User: An arginine stands out on a helical patch of my target, 2-oxo-4-hydroxy-4-carboxy-5-ureidoimidazoline decarboxylase from Actinomycetes. What does a binder need there?

The target sequence is: MPDTLTALDAFNARPPDEAERDLVACCACRAFAAKVAGLRPYRGLGELLAAADAAVRELEWSGVLEALSAHPRIGERAAGSGTEATWSRQEQSGAGDAPRAALAGGNRAYEQRFGHVYLVCATGLSGAELLAKLTSRLRNDEETERDIVRAELAAITRVRLRKLMGEDR

The starting 79-residue minibinder is: SHFSPAEKKVKLAALNKILNAIDAAIDKIFAKKAQQVREESGPDSPEAKEKLENLKVQKSIAKQAALIVKFKMKKKILQ

Folding the sequences together gives this model.
């Protein structure tokens, strides 16, 4: 076969409900999934990534909280065999040797202060780096921290969209 | 526990000064510990790298404990 359908071509052609389910695995917010699916077709991965980034950054805070509810705490293994759980485990692979008690304590402190899980794009970070970032973010005021959460959610969404489209690196 | 706006400002400033001093003390203590590891194990050995990584974790734990106290005290002041 000289040319095969790309993952993007398949995504563009997928029924709306199936495309939205794929997008929820990238960012677990129904408003995000509906918006990005509704802007199909995309001419390239770059256009999809740009639309997704804009959609995440424009979410109402309630939509951000919806997405956060699907994320495990850093240092905790996501259970199950589904796509989102598999990606979560891969994204935290560098933290597998992290001091679990320290991350658990930090997660509790963060959640007590901000009212939601500590979100960080863990790809490429060691356990010590993840812990140091958590400690630094505990110092932030609420408005600053909300901005960082949006940026981290956008970064995670970008990583997951690349995986969905077959770019596993 | 109700303070005037002026009392709140003074108490928050004092709290921040104390916590900044604790943060600096933690940095100094762990810098000394890291120096000792490099001297005892060689600065680039696999043994030194593991010990230094463990020290970074311990330092983070100490700083988190201080921050937890800060937030509890700040909440009481601003009540």
């Amino acid at each position: 076969m000289p040319d095969t359908l790309t993952a993007l071509d398949a995504f563009n052609a997928r029924p709306p409900d199936e495309a939205e389910r794929d997008l929820v695995a990238c960012c677990a917010c129904r408003a995000f999934a509906a918006k990005v699916a509704g802007l199909r077709p995309y001419r390239g991965l770059g256009e999809l990534l740009a639309a997704a980034d804009a959609a995440v950054r424009e979410l109402e805070w309630s939509g951000v909280l919806e997405a956060l509810s699907a994320h495990p705490r850093i240092g905790e293994r996501a259970a199950g065999s589904g796509t989102e759980a598999t990606w979560s485990r891969q994204e935290q692979s560098g933290a597998g040797d992290a001091p679990r008690a320290a991350l658990a304590g930090g997660n509790r402190a963060y959640e007590q202060r901000f009212g939601h899980v500590y979100l960080v794009c863990a790809t490429g970070l060691s356990g010590a780096e993840l812990l140091a970032k958590l400690t630094s973010r505990l110092r932030n005021d609420e408005e600053t921290e909300r901005d960082i959460v949006r940026a981290e959610l956008a970064a995670i969404t970008r990583v997951r969209l690349r995986k969905l489209m077959g770019e596993d690196r | 526990s109700h303070f005037s706006p002026a009392e709140k400002k003074v108490k928050l400033a004092a709290l921040n000064k104390i916590l900044n001093a604790i943060d600096a003390a933690i940095d100094k203590i762990f810098a000394k510990k890291a120096q000792q590891v490099r001297e005892e194990s060689g600065p680039d050995s696999p043994e030194a790298k593991e010990k230094l990584e463990n020290l970074k974790v311990q330092k983070s734990i100490a700083k988190q404990a201080a921050l937890i106290v800060k937030f509890k005290m700040k909440k009481k002041i601003l009540q």

Reply: That is the target's Arg139, which forms a salt bridge with Asp23 on the binder's first helix. The binder's second helix supplies the other contacts. Every structure and binding outcome here is predicted from a model, not measured.

User: The binder's Lys63 sits near the like-charged target Arg139, and its Gln64 hydrogen-bonds to target Thr135. Should glutamine in place of Lys63, with serine in place of Gln64, count as a gain in binding?

Reply: No, it is predicted to lose binding, and no reliable pose emerges. Serine may be too short to reach Thr135, though either mutation could be responsible.

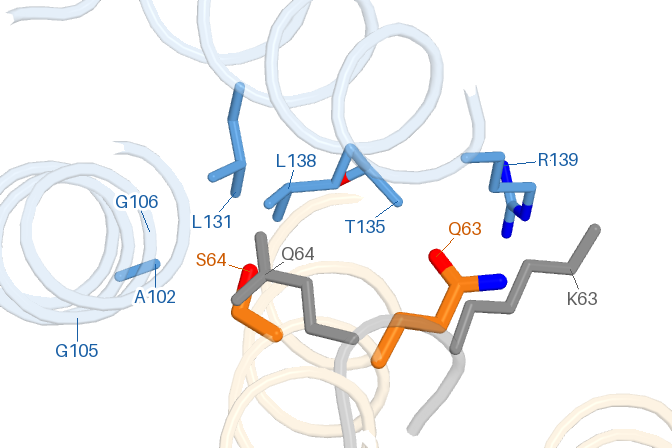
Binder Gln63 and Ser64 near target Thr135 and Arg139, with old side chains gray, new ones orange and target residues blue. Only one of the repeated predictions is pictured each time, with dashes for its possible hydrogen bonds; the description keeps to bonds found in a majority of the models.

User: Binder Val57 rests against target Pro99, Ala128 and Leu131, and binder Ser60 also meets Leu131. Would tryptophan in place of Val57 and glycine in place of Ser60 beat the running best?

Reply: Probably not; this candidate falls short, with no clear docking. Tryptophan may crowd the site, and glycine tends to loosen helices.

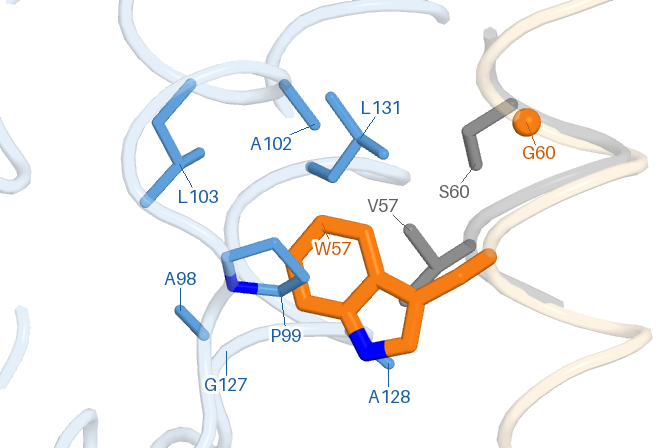
Binder Trp57 and Gly60 near target Pro99, Ala128 and Leu131.

User: Binder Phe71 lies against target Arg113 and Leu138. How is recognition affected by glutamate in place of Phe71, plus tyrosine in place of Gln64, the partner of target Thr135?

Reply: Predicted recognition suffers, and the binder's placement becomes uncertain. A charge beside leucine is plausibly costly, but the pair cannot separate the two effects.

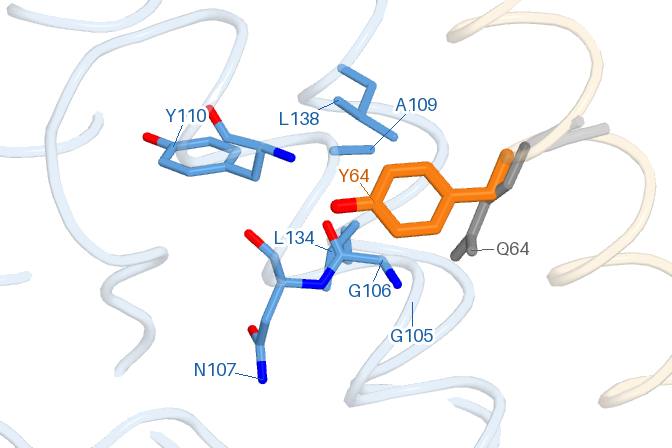
Binder Tyr64 overlaid on the earlier pose, near target Gly105, Gly106 and Ala109.

User: Binder Ile61 contacts target Ala102, and binder Leu67 contacts target Arg139. Does tyrosine in place of Ile61, with lysine in place of Leu67, weaken binding?

Reply: Yes, it is expected to. No dependable complex forms in the model; lysine may repel the arginine, and tyrosine may be too large.

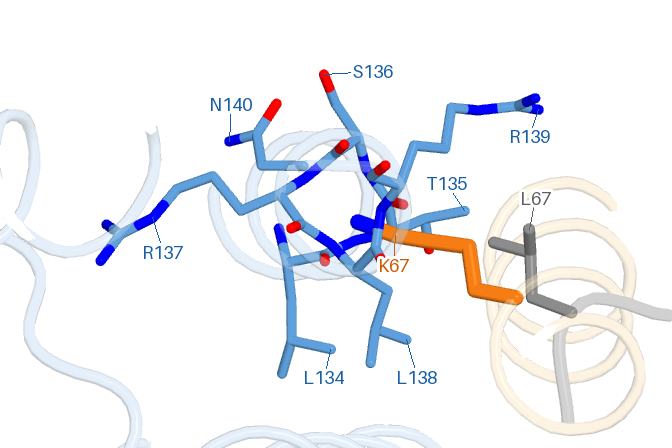
Binder Lys67 overlaid on the earlier pose, near target Leu138 and Arg139.

User: Binder Ile61 and Ile68 cover target Ala102 and Ala109, respectively. Is the interaction reinforced by methionine in place of Ile61 and tryptophan in place of Ile68?

Reply: No, it is likely undermined. The pose is unresolved, perhaps because a bulky ring over alanine holds the helices apart.

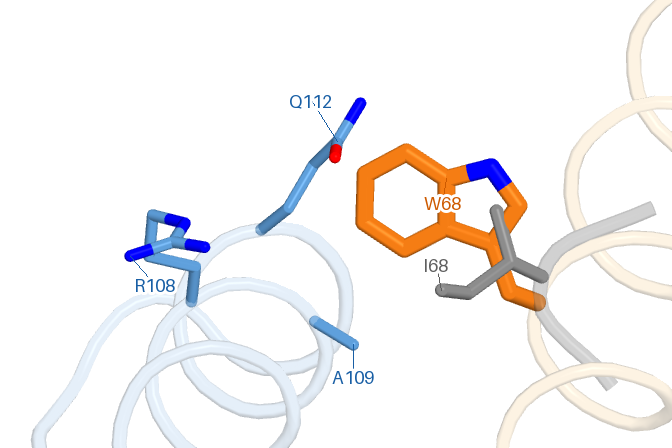
Binder Trp68 overlaid on the earlier pose, near target Ala109 and Gln112.

User: Binder Glu53 touches target Ala128, while binder Ser60 touches target Leu131. Will the target be held less tightly with lysine in place of Glu53 and tryptophan in place of Ser60?

Reply: Yes, less tightly, by prediction. There is no trustworthy pose to show whether reversed charge or added bulk matters more.

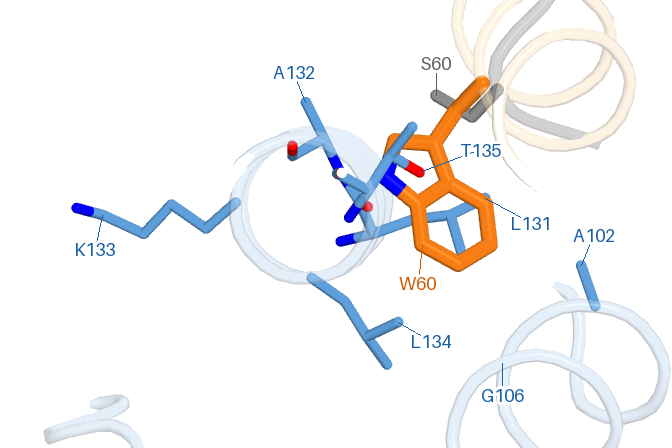
Binder Trp60 overlaid on the earlier pose, near target Leu131 and Thr135.

User: Binder Ile68 meets target Ala109, while binder Lys70 has no lasting contact. Is valine in place of Ile68, with tyrosine in place of Lys70, a gain-of-binding candidate?

Reply: Yes, the predicted gain is large, and it replaces the starting design as the running best. Val68 only grazes Ala109, and Tyr70 has no stable target partner. Elsewhere, binder Leu19 now packs against target Arg139 and binder Asn20 hydrogen-bonds to it, while binder Lys63 leaves that arginine for target Thr135. The smaller valine may let the helices settle, but neither mutation is tested alone.

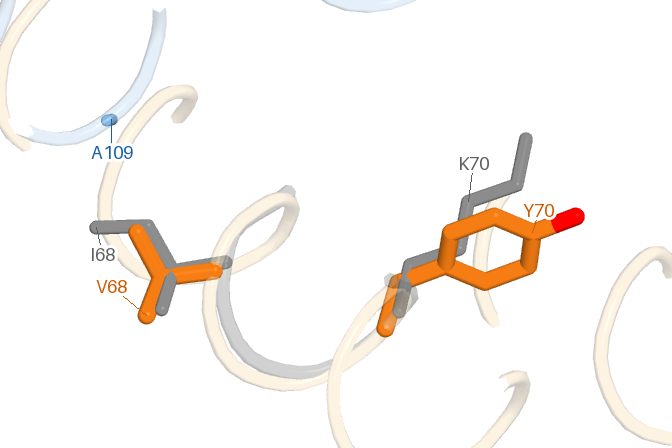
Binder Val68 and Tyr70, with target Ala109.

User: Would aspartate in place of Asn20 and asparagine in place of Phe71 beat that? They alter the hydrogen bond to target Arg139 and the packing against target Arg113 and Leu138.

Reply: Probably not; the candidate falls far short and finds no convincing pose. Aspartate could suit an arginine, so I suspect the lost aromatic surface.

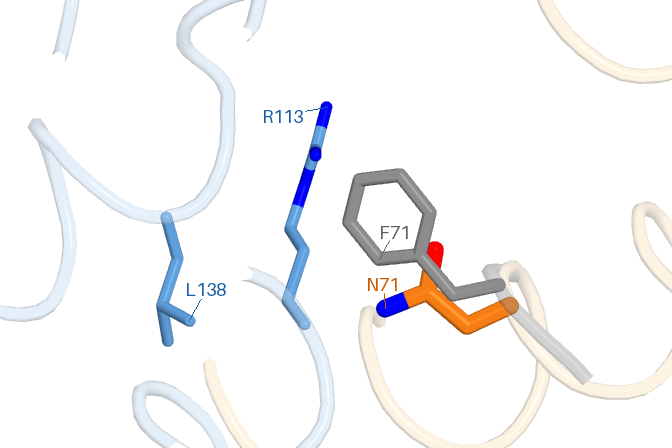
Binder Asn71 overlaid on the earlier pose, near target Arg113 and Leu138.

User: Binder Met73, on the second helix, makes no consistent target contact. What does lysine in place of Met73 do to recognition?

Reply: Predicted recognition looks essentially the same. Lysine also stays out of the interface, which probably explains it, and the mutation is not kept.

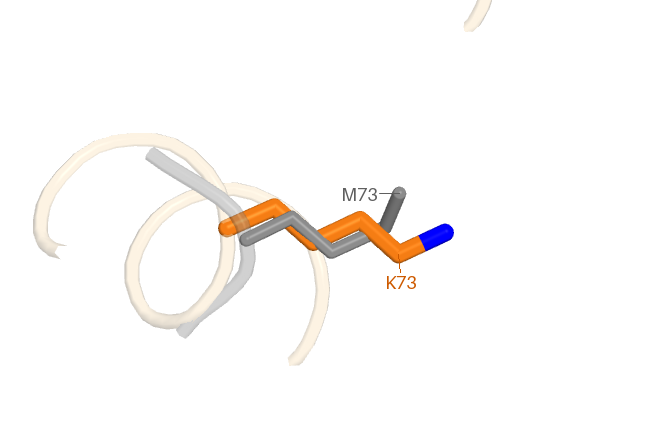
Binder Lys73, with no target residue close enough to draw.

User: Binder Glu53 now brushes target Ser126 and Ala128, and binder Leu67 lies against target Leu138 and Arg139. Does leucine in place of Glu53, with alanine in place of Leu67, weaken binding?

Reply: Yes, in the model it does. Leu53 reaches target Ala98, Ala67 keeps both partners, and binder Lys63 gains a backbone hydrogen bond to Arg139. However, binder Leu19 and Asn20 lose that arginine, and binder Val57 loses Ala128. Those losses seem to outweigh the gains.

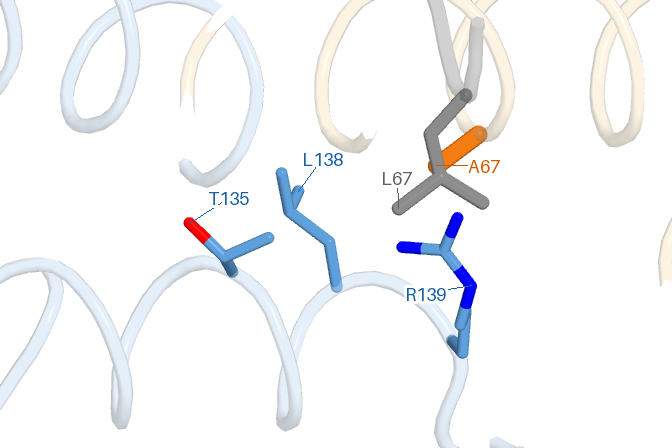
Binder Ala67 near target Thr135, Leu138 and Arg139.

User: Is the interaction reinforced if leucine in place of Glu53 comes instead with glutamine in place of Phe71, the ring against target Arg113 and Leu138?

Reply: No, it is likely undermined severely, and no settled pose remains. Leu53 does less harm in the previous pairing, which points toward the polar replacement of the ring.

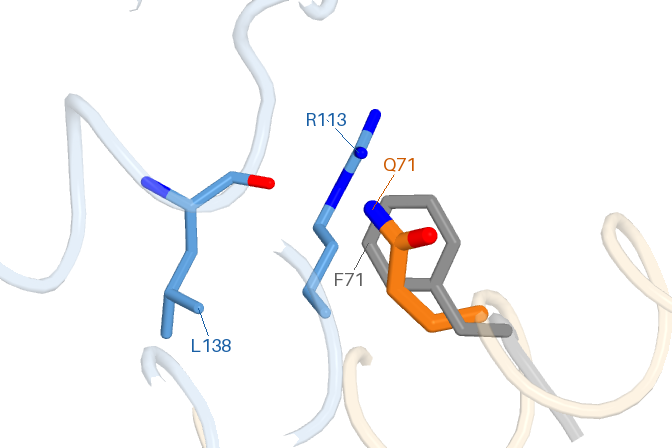
Binder Gln71 overlaid on the earlier pose, near target Arg113 and Leu138.

User: Will binding be looser with phenylalanine in place of Asn20, which hydrogen-bonds to target Arg139?

Reply: No, it is predicted to be about equally tight, so Asn20 stays. The hydrogen bond disappears, binder Leu19 loses its packing, and binder Lys63 again approaches Arg139. The contacts do not explain why this costs so little.

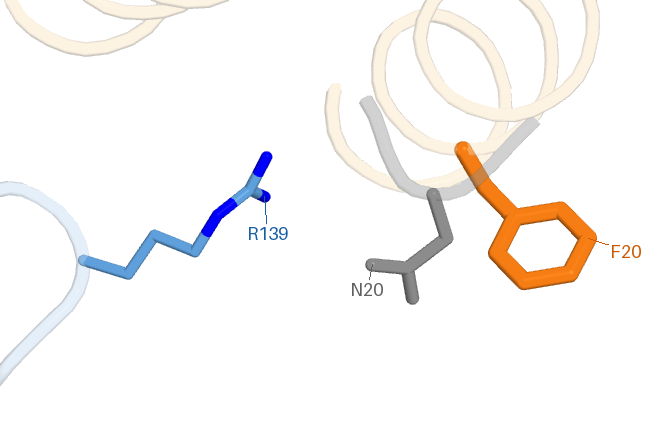
Binder Phe20, with target Arg139.

User: Should valine in place of Ile61, which sits against target Ala102, be considered a gain?

Reply: Yes, it gains predicted binding and becomes the running best. Val61 touches Ala102 only lightly, and binder Phe71 adds contact with target Arg139. Trimming one carbon may allow a closer fit.

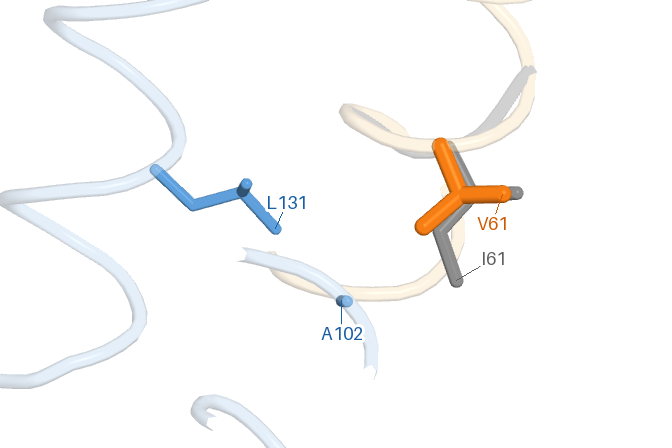
Binder Val61 near target Ala102 and Leu131.

User: Binder Val57 contacts target Pro99, Ala128 and Leu131, and binder Phe71 spans target Arg113, Leu138 and Arg139. Would threonine in place of Val57 and valine in place of Phe71 beat the running best?

Reply: Probably not; they would be even, and the candidate is not kept. Its pose differs, however: Thr57 has no steady partner, and Val71 lies on target Ala50 and Ala51. The tie therefore does not show that the original site tolerates these mutations.

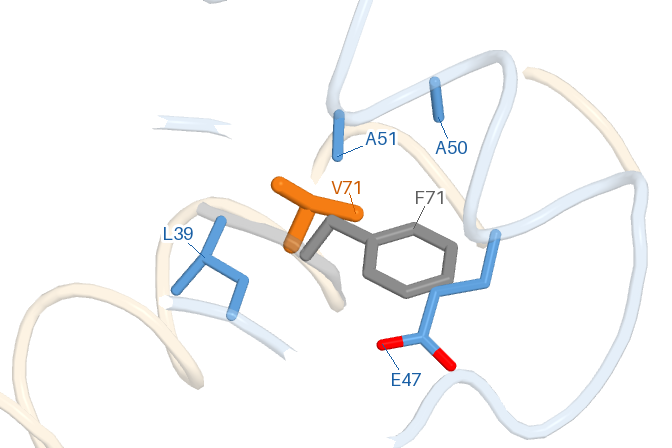
Binder Val71 near target Ala50 and Ala51, with the old binder overlaid on this candidate's pose.

User: Binder Asp23 has its salt bridge to target Arg139, and binder Lys56 skims target Ala128. How does recognition respond to asparagine in place of Asp23 and arginine in place of Lys56?

Reply: It is predicted to suffer. Arg56 keeps the same faint contact, while Asn23 hardly reaches Arg139, so the lost charge pairing is the likelier cause.

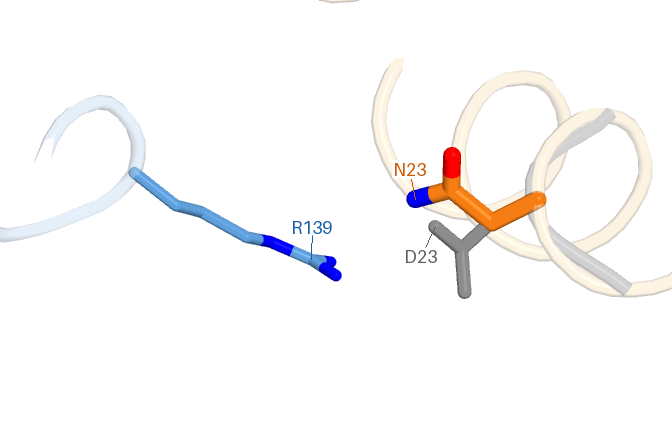
Binder Asn23, with target Arg139.

User: Binder Leu19 now just brushes target Arg139, and binder Gln64 still bonds to target Thr135. Does isoleucine in place of Leu19, with tyrosine in place of Gln64, weaken binding?

Reply: No, it strengthens modelled binding, and both are carried forward. Ile19 remains marginal. Tyr64 lies over target Gly105, Gly106 and Ala109 and hydrogen-bonds to the backbone of target Ala102 and Gly106. Binder Ser60 gains a backbone hydrogen bond to Thr135 and binder Val68 settles onto Ala109, though binder Phe71 loses Arg139.

Glycines leave the backbone exposed, which probably suits a flat ring bearing a hydroxyl, although Ile19 may contribute. The earlier setback with Tyr64 may reflect the accompanying Glu71 or the different background.

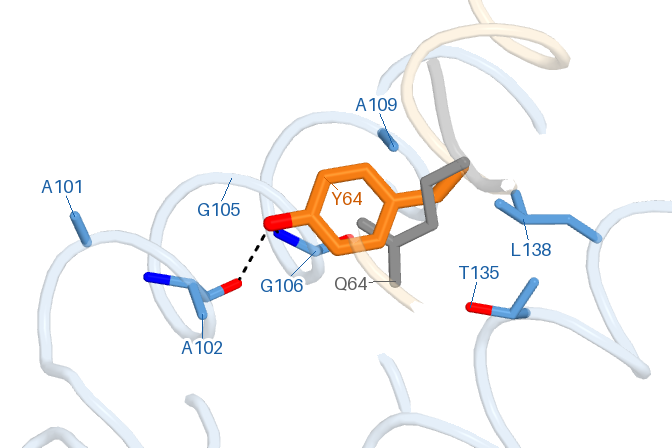
Binder Tyr64 near target Ala102, Gly105, Gly106 and Ala109.

User: Binder Asn20 bonds to target Arg139, and binder Glu53 grazes target Ser126 and Ala128. Is the interaction reinforced by tryptophan in place of Asn20 and histidine in place of Glu53?

Reply: No, it is likely much weakened, with no credible docking. Since phenylalanine is tolerated at position 20, the lost hydrogen bond alone seems insufficient; tryptophan's greater bulk or the histidine may matter.

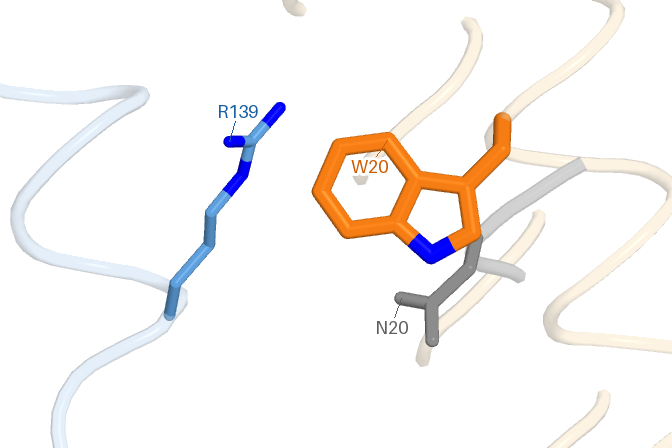
Binder Trp20, with target Arg139.

User: Binder Tyr64 covers the target's glycines, and binder Phe71 covers target Arg113 and Leu138. Will binding be less tight with histidine in place of Tyr64 and glutamate in place of Phe71?

Reply: Yes, far less tight in the prediction, and the pose is undefined. Disturbing both ring contacts plausibly removes too much packing.

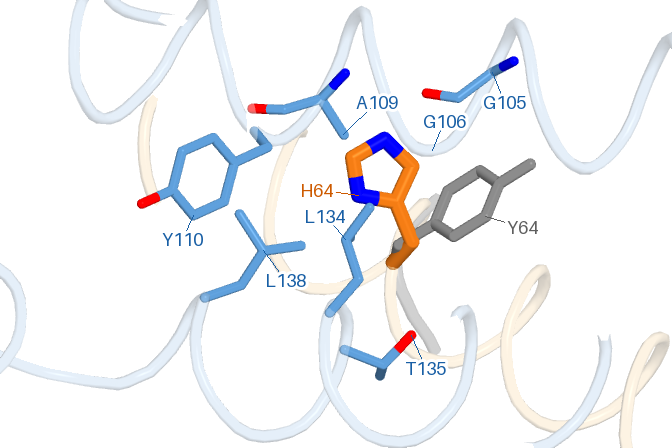
Binder His64 overlaid on the earlier pose, near target Gly105, Gly106 and Ala109.

User: Which candidate is best overall, and what does this target want?

Reply: The best carries Ile19, Val61, Tyr64, Val68 and Tyr70. It is predicted to bind far better than the start, with a confidently modelled interface.

Its sequence is: SHFSPAEKKVKLAALNKIINAIDAAIDKIFAKKAQQVREESGPDSPEAKEKLENLKVQKSVAKYAALVVYFKMKKKILQ

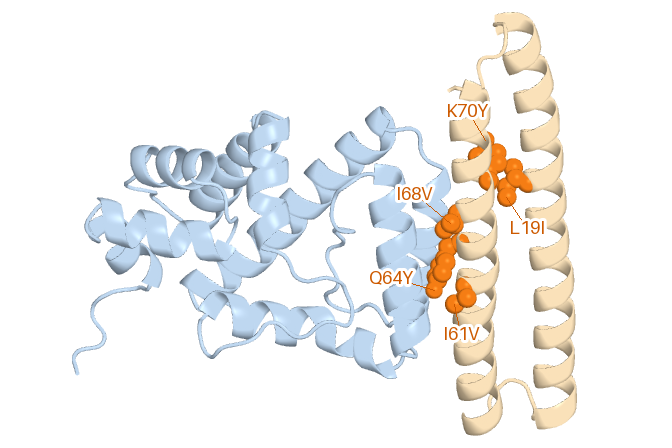
The final complex, with the target pale blue, the binder pale orange and side chains that differ from the start as orange spheres.

The predictions favor compact side chains along the binder's second helix: Val57 and Ser60 against target Leu131, and Val61 and Val68 over target Ala102 and Ala109. They favor rings at two interface positions, binder Tyr64 on the target's glycine patch and binder Phe71 against target Arg113 and Leu138. Binder Lys63 rests on target Thr135.

Around target Arg139, they favor the binder's nonpolar Leu67 and probably its acidic Asp23, although that salt bridge is not among the final model's main contacts. The hydrogen bond from binder Asn20 appears dispensable.

The cautions rest on paired mutations, but the predictions favor avoiding tryptophan at binder positions 20, 57, 60 and 68, lysine or alanine at 67, and above all a polar or charged replacement for Phe71.